Biochemist: Which surface does the binder cover on our target, an MSMEG_0570 family protein from Actinomycetes?

The target sequence is: MPETTFTVRWPDETVQHCYSPSLVVHDHLAVGAEYPVAEFLARAGTALTTASERVRAKYGMACTSAMAQLDDLTARAARYDPAAPVRVLGLEPPLPPSTPPGPALTQRPPGATP

The starting design, an 86-residue minibinder, is: MSLEEFLESLSDKEIFRIMFKLLKEMRKRLRKNPKKVTEKHRFMFKQFYISYRIIYRRYKEGEGGGSKKALIFFFKEMLIFLKSLS

This is the structural model for those sequences.
Amino acid sequence: MPETTFTVRWPDETVQHCYSPSLVVHDHLAVGAEYPVAEFLARAGTALTTASERVRAKYGMACTSAMAQLDDLTARAARYDPAAPVRVLGLEPPLPPSTPPGPALTQRPPGATP
Amino acid sequence: MSLEEFLESLSDKEIFRIMFKLLKEMRKRLRKNPKKVTEKHRFMFKQFYISYRIIYRRYKEGEGGGSKKALIFFFKEMLIFLKSLS
Repeated sequence: MPETTFTVRWPDETVQHCYSPSLVVHDHLAVGAEYPVAEFLARAGTALTTASERVRAKYGMACTSAMAQLDDLTARAARYDPAAPVRVLGLEPPLPPSTPPGPALTQRPPGATP
Repeated sequence: MSLEEFLESLSDKEIFRIMFKLLKEMRKRLRKNPKKVTEKHRFMFKQFYISYRIIYRRYKEGEGGGSKKALIFFFKEMLIFLKSLS
């Protein structure tokens, strides 16, 4: 199963490299998007839970890495205002290109907006 | 004394020491019979190694590593995998 690293910037500018045992995180997070802490945790939680279910389906064993990563994100998120921004800096490896990636509008921070 | 009761009696530091020893034993058993090592074995060992690093890093940073129940769960899952390698 291909692993995925997703990299985020927390509201205090801390950068964290997070692990997922599956590519499914691409279905839930978009590079360049900013999410409120609460929404980021919900999206990451869904992604890691889905990845864990795929591991269990394939190998018949609990996926401890996904659980550990989710526990870590949950604890860290508690440091911040639930509405404060988390920015997704990267997802590696990227998905192979297919049809243009249009409908998932990547939410760029409006860097031109003061 | 049950395994759960034993683990609850240990400090987090002691549990991490034993978890690290379990990782070393997993590696030893995988290396002992490399022809029997499957994709599942390599994946699961990596999963336990990554889990250990995440949890231990939190502990080292003073965040307590999560609940004791979570540590006991990870420990039990490591033992199940280790037994499958013998």

Structural biologist: Its third and fourth helices cover the target's M61–C63 loop and the helices on either side, from V55 to R79, along with nearby M1, E3 and Y19. All structures and outcomes here come from computation, with no experimental measurement.

Biochemist: We'll compare each new design with the best so far, the working design. Is binding impaired by Q47→F with E77→K?

Structural biologist: Yes, it's predicted to be severely impaired. Binder Q47 normally hydrogen-bonds to target Y19 and S65, while binder E77 rests against target A62 and T64. Phenylalanine cannot make those bonds, and lysine reverses a charge, but the mutant cannot be placed reliably, so the cause is uncertain.

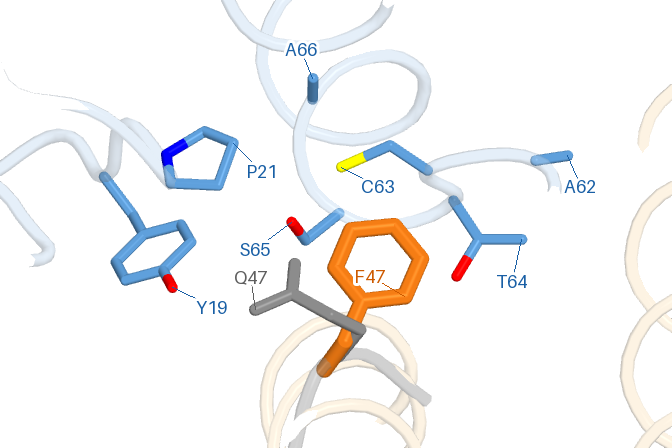
Q47→F overlaid on the earlier pose near target Y19 and S65, with the old side chain gray, the new one orange and target residues blue. Here and below, any dashes link polar atoms that lie close in one sampled model; some don't hold up in repeat predictions, and the text doesn't count them.

Biochemist: Quick sanity check on F43→L: gain, loss, or wash?

Structural biologist: A large predicted loss. The phenylalanine touches target M1, V55 and Y59, whereas leucine reaches only Y59. Binder Q47 also loses its hydrogen bond to target Y19. The broad ring probably seats this helix in a way the smaller side chain cannot.

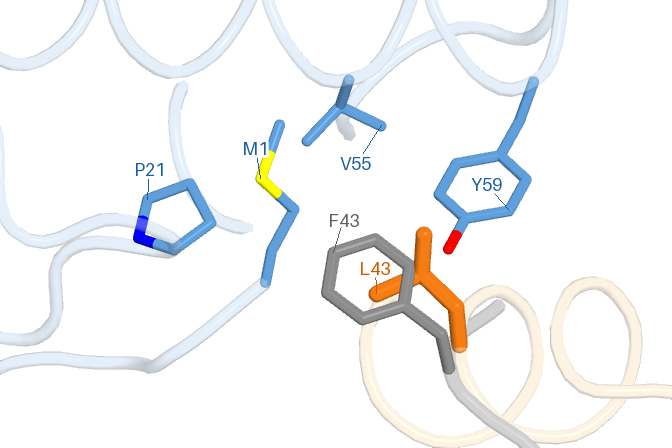
F43→L beside target M1, V55 and Y59.

Biochemist: Would you expect F43→L with M44→L to destabilise the complex?

Structural biologist: Yes, it's likely much less stable. At binder position 44, leucine keeps methionine's contact with target M61. At 43 it again gives up target M1 and V55, and the second mutation offers no evident rescue.

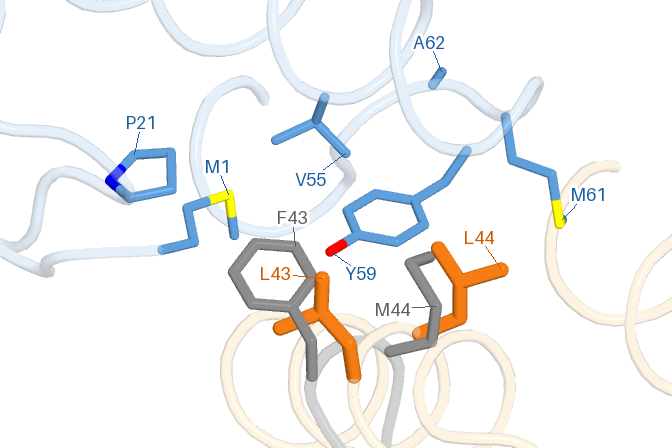
F43→L and M44→L near target V55, Y59 and M61.

Biochemist: Is binding impaired by M44→R with I54→L?

Structural biologist: Yes, greatly, in the prediction. Arginine stays against target M61 and adds a hydrogen bond to the A62 backbone. However, the isoleucine nestles against target A68, Q69 and D72, while leucine only grazes H17, Y19 and Q69. Its different branching may fit poorly, though either mutation could be responsible.

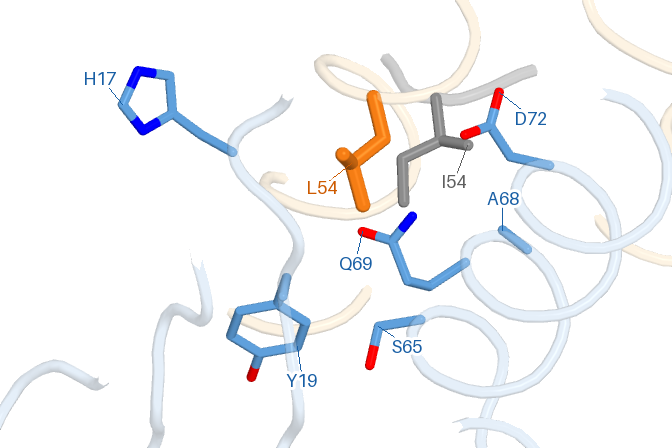
I54→L among target H17, Y19, A68, Q69 and D72.

Biochemist: And I50→T: gain, loss, or wash?

Structural biologist: A predicted loss. Threonine still touches target Y19 and S65, but binder Q47 loses its hydrogen bond to that tyrosine while gaining contact with target C63. The larger, nonpolar isoleucine may better support the neighbouring bond.

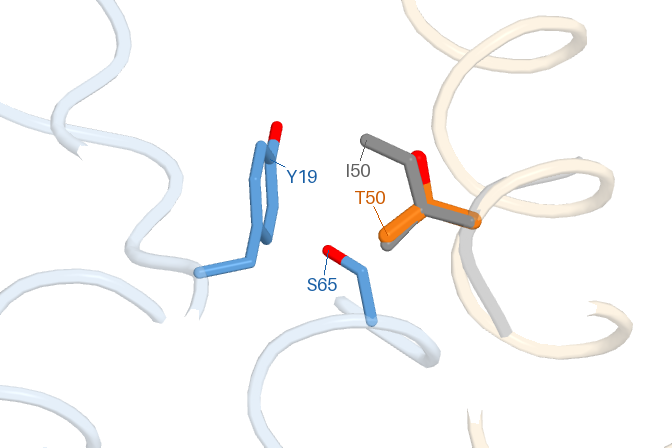
I50→T by target Y19 and S65, with the old binder overlaid on the new pose.

Biochemist: Would you expect I55→L to destabilise the complex?

Structural biologist: No, predicted stability stays about the same. Both side chains lie against target A68, whose methyl group seems to accept either shape. The working design keeps isoleucine.

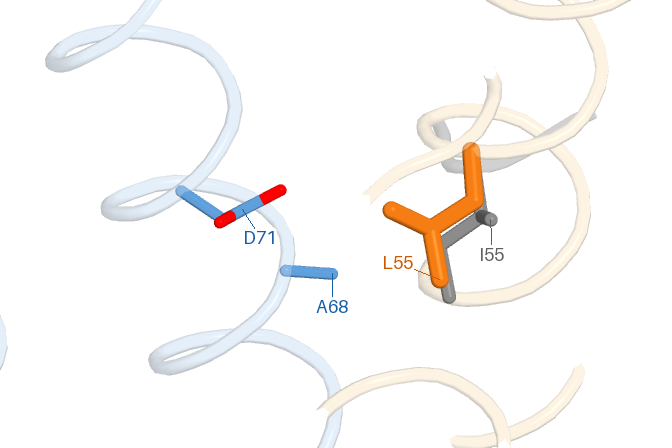
I55→L near target A68 and D71.

Biochemist: Does binding suffer with F43→I and F74→S?

Structural biologist: Yes, it's computed to be far weaker. Isoleucine touches target Y59 and M61 but misses M1 and V55, and the small serine gives up phenylalanine's contact with target T64. Binder Q47 also loses its bond to target Y19. Thinner packing at both positions may contribute.

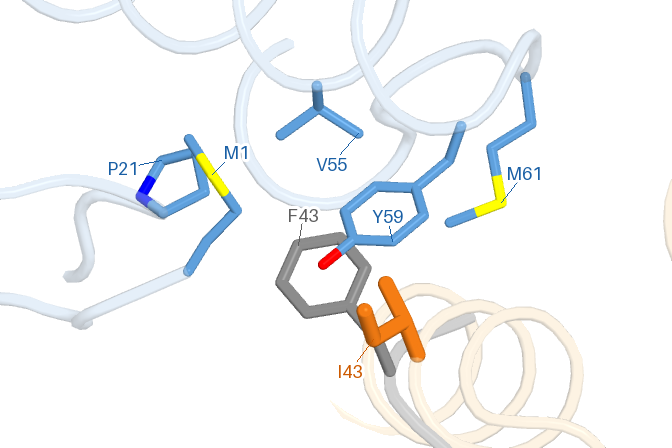
F43→I among target M1, V55, Y59 and M61.

Biochemist: Gain, loss, or wash for M44→L with F73→Y?

Structural biologist: A modelled loss. Leucine keeps the contact with target M61, although binder K40 loses its own. Binder F73 sits against target M67, whereas tyrosine merely brushes target A62. Its hydroxyl may be unwelcome beside a methionine, but the two effects aren't separated.

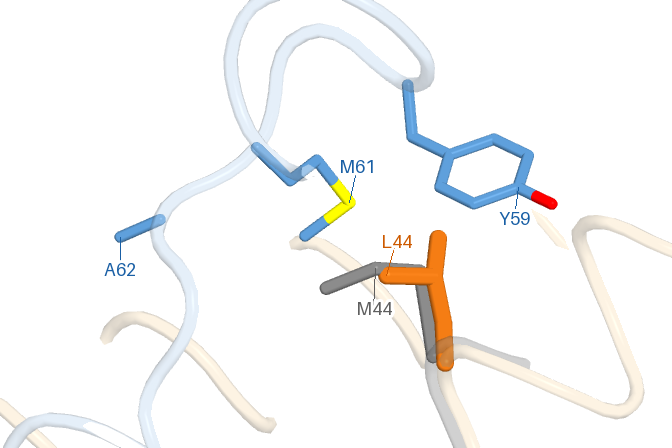
M44→L near target Y59, M61 and A62.

Biochemist: Would K28→R with S51→A destabilise the complex?

Structural biologist: Yes, the predicted destabilisation is large, and no trustworthy pose emerges. Binder K28 has no lasting target contact, but S51 hydrogen-bonds to the side chain of target T64 and the backbone of T64 and S65. Alanine lacks the hydroxyl for this, making it the likelier cause.

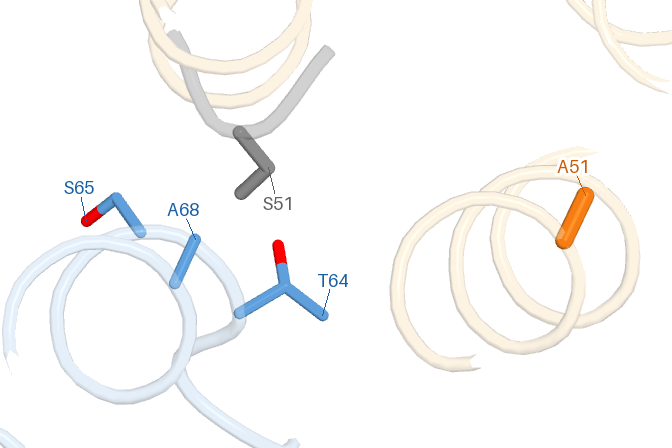
S51→A overlaid on the earlier pose beside target T64 and S65.

Biochemist: Is binding impaired by Q47→Y?

Structural biologist: Yes, it's predicted to fall sharply, with no dependable pose to inspect. Both aromatic replacements have now fared badly, this one on its own. I infer that a bulky ring cannot substitute for glutamine's slender amide between target Y19 and S65, even when it carries a hydroxyl.

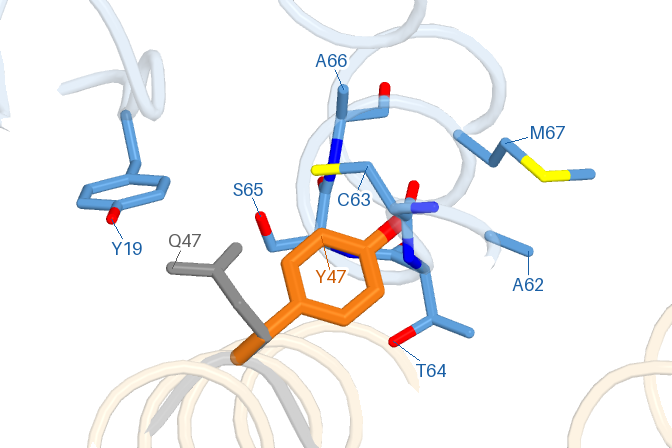
Q47→Y overlaid on the earlier pose near target Y19, C63 and S65.

Biochemist: Quick check on F81→I: gain, loss, or wash?

Structural biologist: A predicted gain, so it enters the working design. Both residues touch target M61, and the new contacts arise elsewhere. Binder E39 forms a salt bridge with target K58, the backbone of binder Q47 hydrogen-bonds to target T64, and binder E77 reaches target M61. A smaller side chain may let the helices settle more snugly.

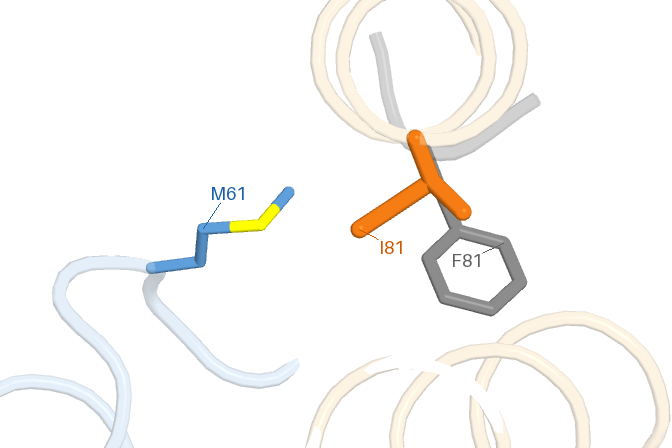
F81→I beside target M61.

Biochemist: Would you expect F48→Q with E77→F to destabilise that complex?

Structural biologist: Yes, it's likely destabilised. Glutamine replaces packing against target T64 with a hydrogen bond, and the new phenylalanine adds target A62 to glutamate's M61 and T64 contacts. Yet binder I81 loses target M61, and binder Q47 loses its new backbone bond. The local additions may come at their neighbours' expense.

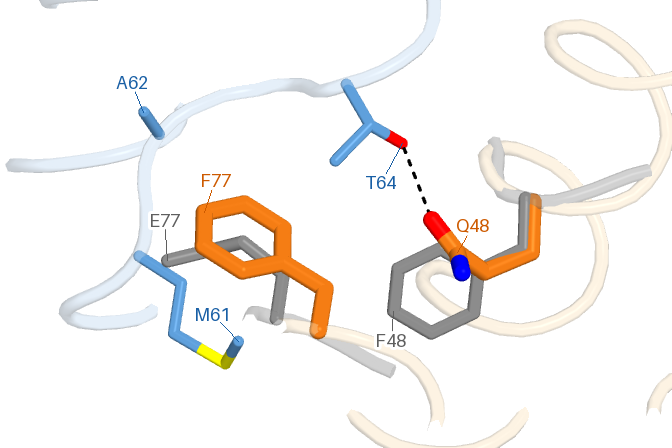
F48→Q and E77→F around target M61, A62 and T64.

Biochemist: Is binding impaired by M44→V with R58→L?

Structural biologist: Yes, heavily, by the prediction. Valine still meets target M61. Binder R58 forms salt bridges with target D71 and D72, while leucine just leans on D72. A nonpolar group probably suits these acids poorly, though valine may share the blame.

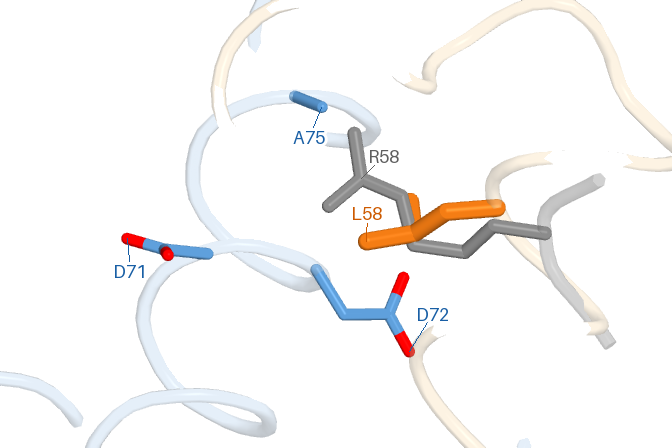
R58→L near target D71, D72 and A75.

Biochemist: Is F74→I a gain, a loss, or a wash?

Structural biologist: A computed wash, so phenylalanine stays. In the working design it only skims target T64. Isoleucine makes fuller contact, but binder R58 loses its salt bridge to target D71, and the changes may cancel.

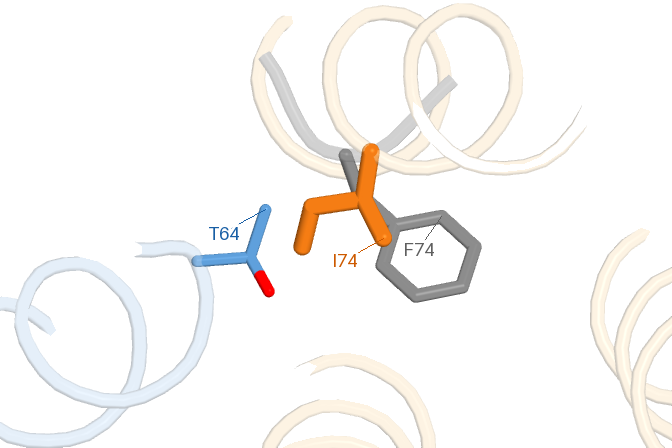
F74→I beside target T64.

Biochemist: Should E39→H destabilise the complex?

Structural biologist: No, stability is expected to hold about level. Glutamate pairs with target K58 and both hydrogen-bonds to and lies against Y59, while histidine scarcely reaches that tyrosine. The contacts don't explain why this costs so little. Binder E39 stays.

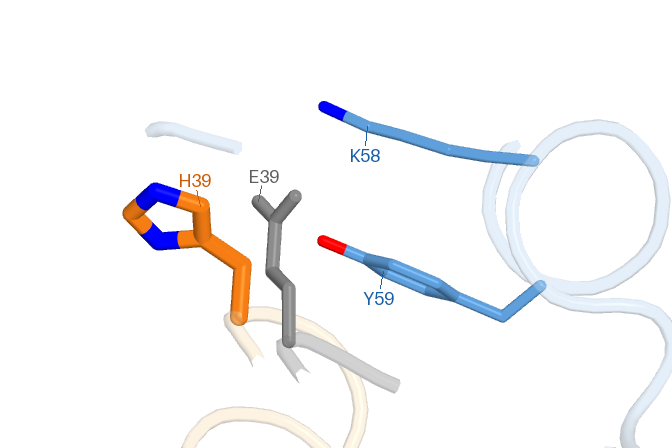
E39→H near target K58 and Y59.

Biochemist: Is binding impaired by E39→Y with F43→I?

Structural biologist: Yes, it's predicted to be much weaker. Tyrosine keeps contact with target Y59 and bonds to the M1 backbone, but forfeits the K58 salt bridge. Isoleucine retains target M1 and Y59 but misses V55. Every replacement of binder F43 so far loses that valine, which suggests the ring's reach matters.

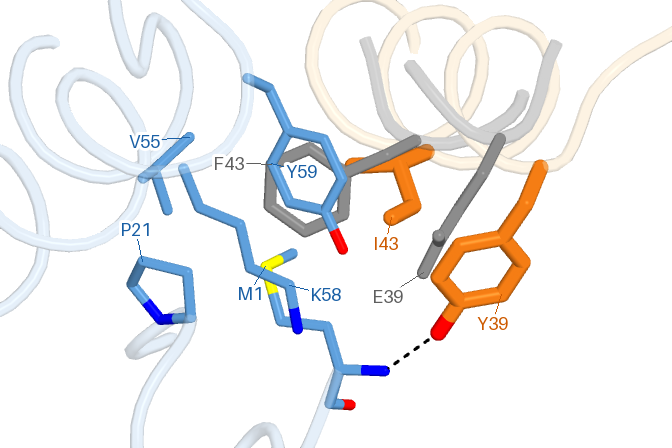
E39→Y and F43→I among target M1, V55, K58 and Y59.

Biochemist: What about R58→S with A70→L: gain, loss, or wash?

Structural biologist: A predicted gain, and both join the working design. Serine exchanges arginine's salt bridges for a hydrogen bond to target D72, and binder E63 no longer sits near that like charge. Leucine rests against target D71, which alanine hardly reaches. Added packing and reduced repulsion could both help, so neither mutation gets sole credit.

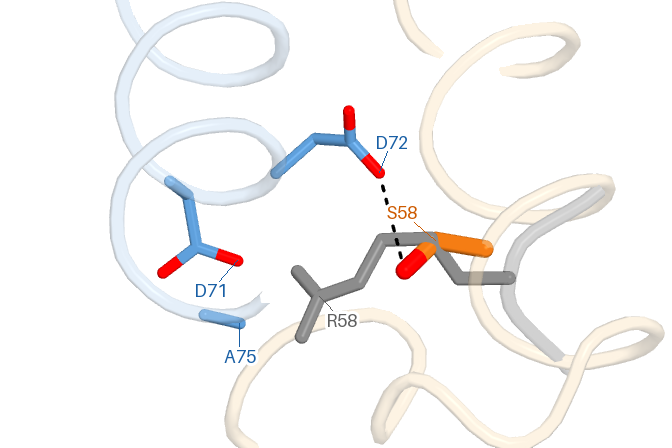
R58→S near target D71, D72 and A75.

Biochemist: Would you expect K28→R alone to destabilise the complex?

Structural biologist: No, stability likely stays much the same, and lysine is kept. Neither residue makes a persistent target contact. Although the working design has since changed, this points further to S51→A as the trouble in the earlier pair.

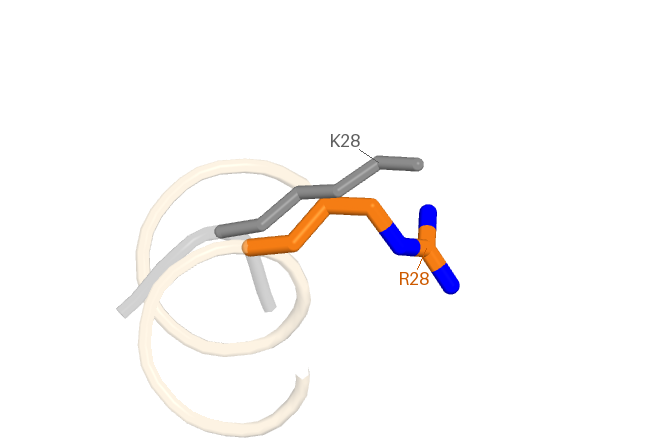
K28→R, with no target residue close enough to be drawn.

Biochemist: Which design comes out best overall?

Structural biologist: The one carrying F81→I, R58→S and A70→L. It's predicted to bind far better than the start, with a confidently modelled interface.

Its sequence is: MSLEEFLESLSDKEIFRIMFKLLKEMRKRLRKNPKKVTEKHRFMFKQFYISYRIIYRSYKEGEGGGSKKLLIFFFKEMLIILKSLS

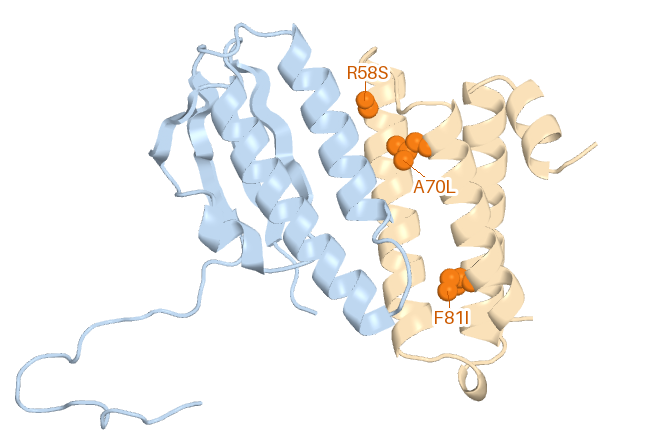
The final complex, with the target pale blue, the binder pale orange and the side chains from F81→I, R58→S and A70→L as orange spheres.

Biochemist: So what does this target want from a binder?

Structural biologist: The predictions favor a polar centre surrounded by well-fitted nonpolar side chains. At the centre, binder Q47 offers an amide to target Y19 and S65, and binder S51 a hydroxyl to target T64 and S65. Around them, they favor binder F43 spanning target V55 and Y59, isoleucine at 50 and probably 54, and isoleucine over phenylalanine at 81, against target M61. By the acidic target D71 and D72, they favor a small polar serine at binder 58 together with leucine at 70.

Binder positions 28, 39, 55 and 74 each tolerate the single mutation tried. The predictions argue against aromatic rings at 47, aliphatic replacements at 43, threonine at 50 and, less directly, losing the hydroxyl at 51.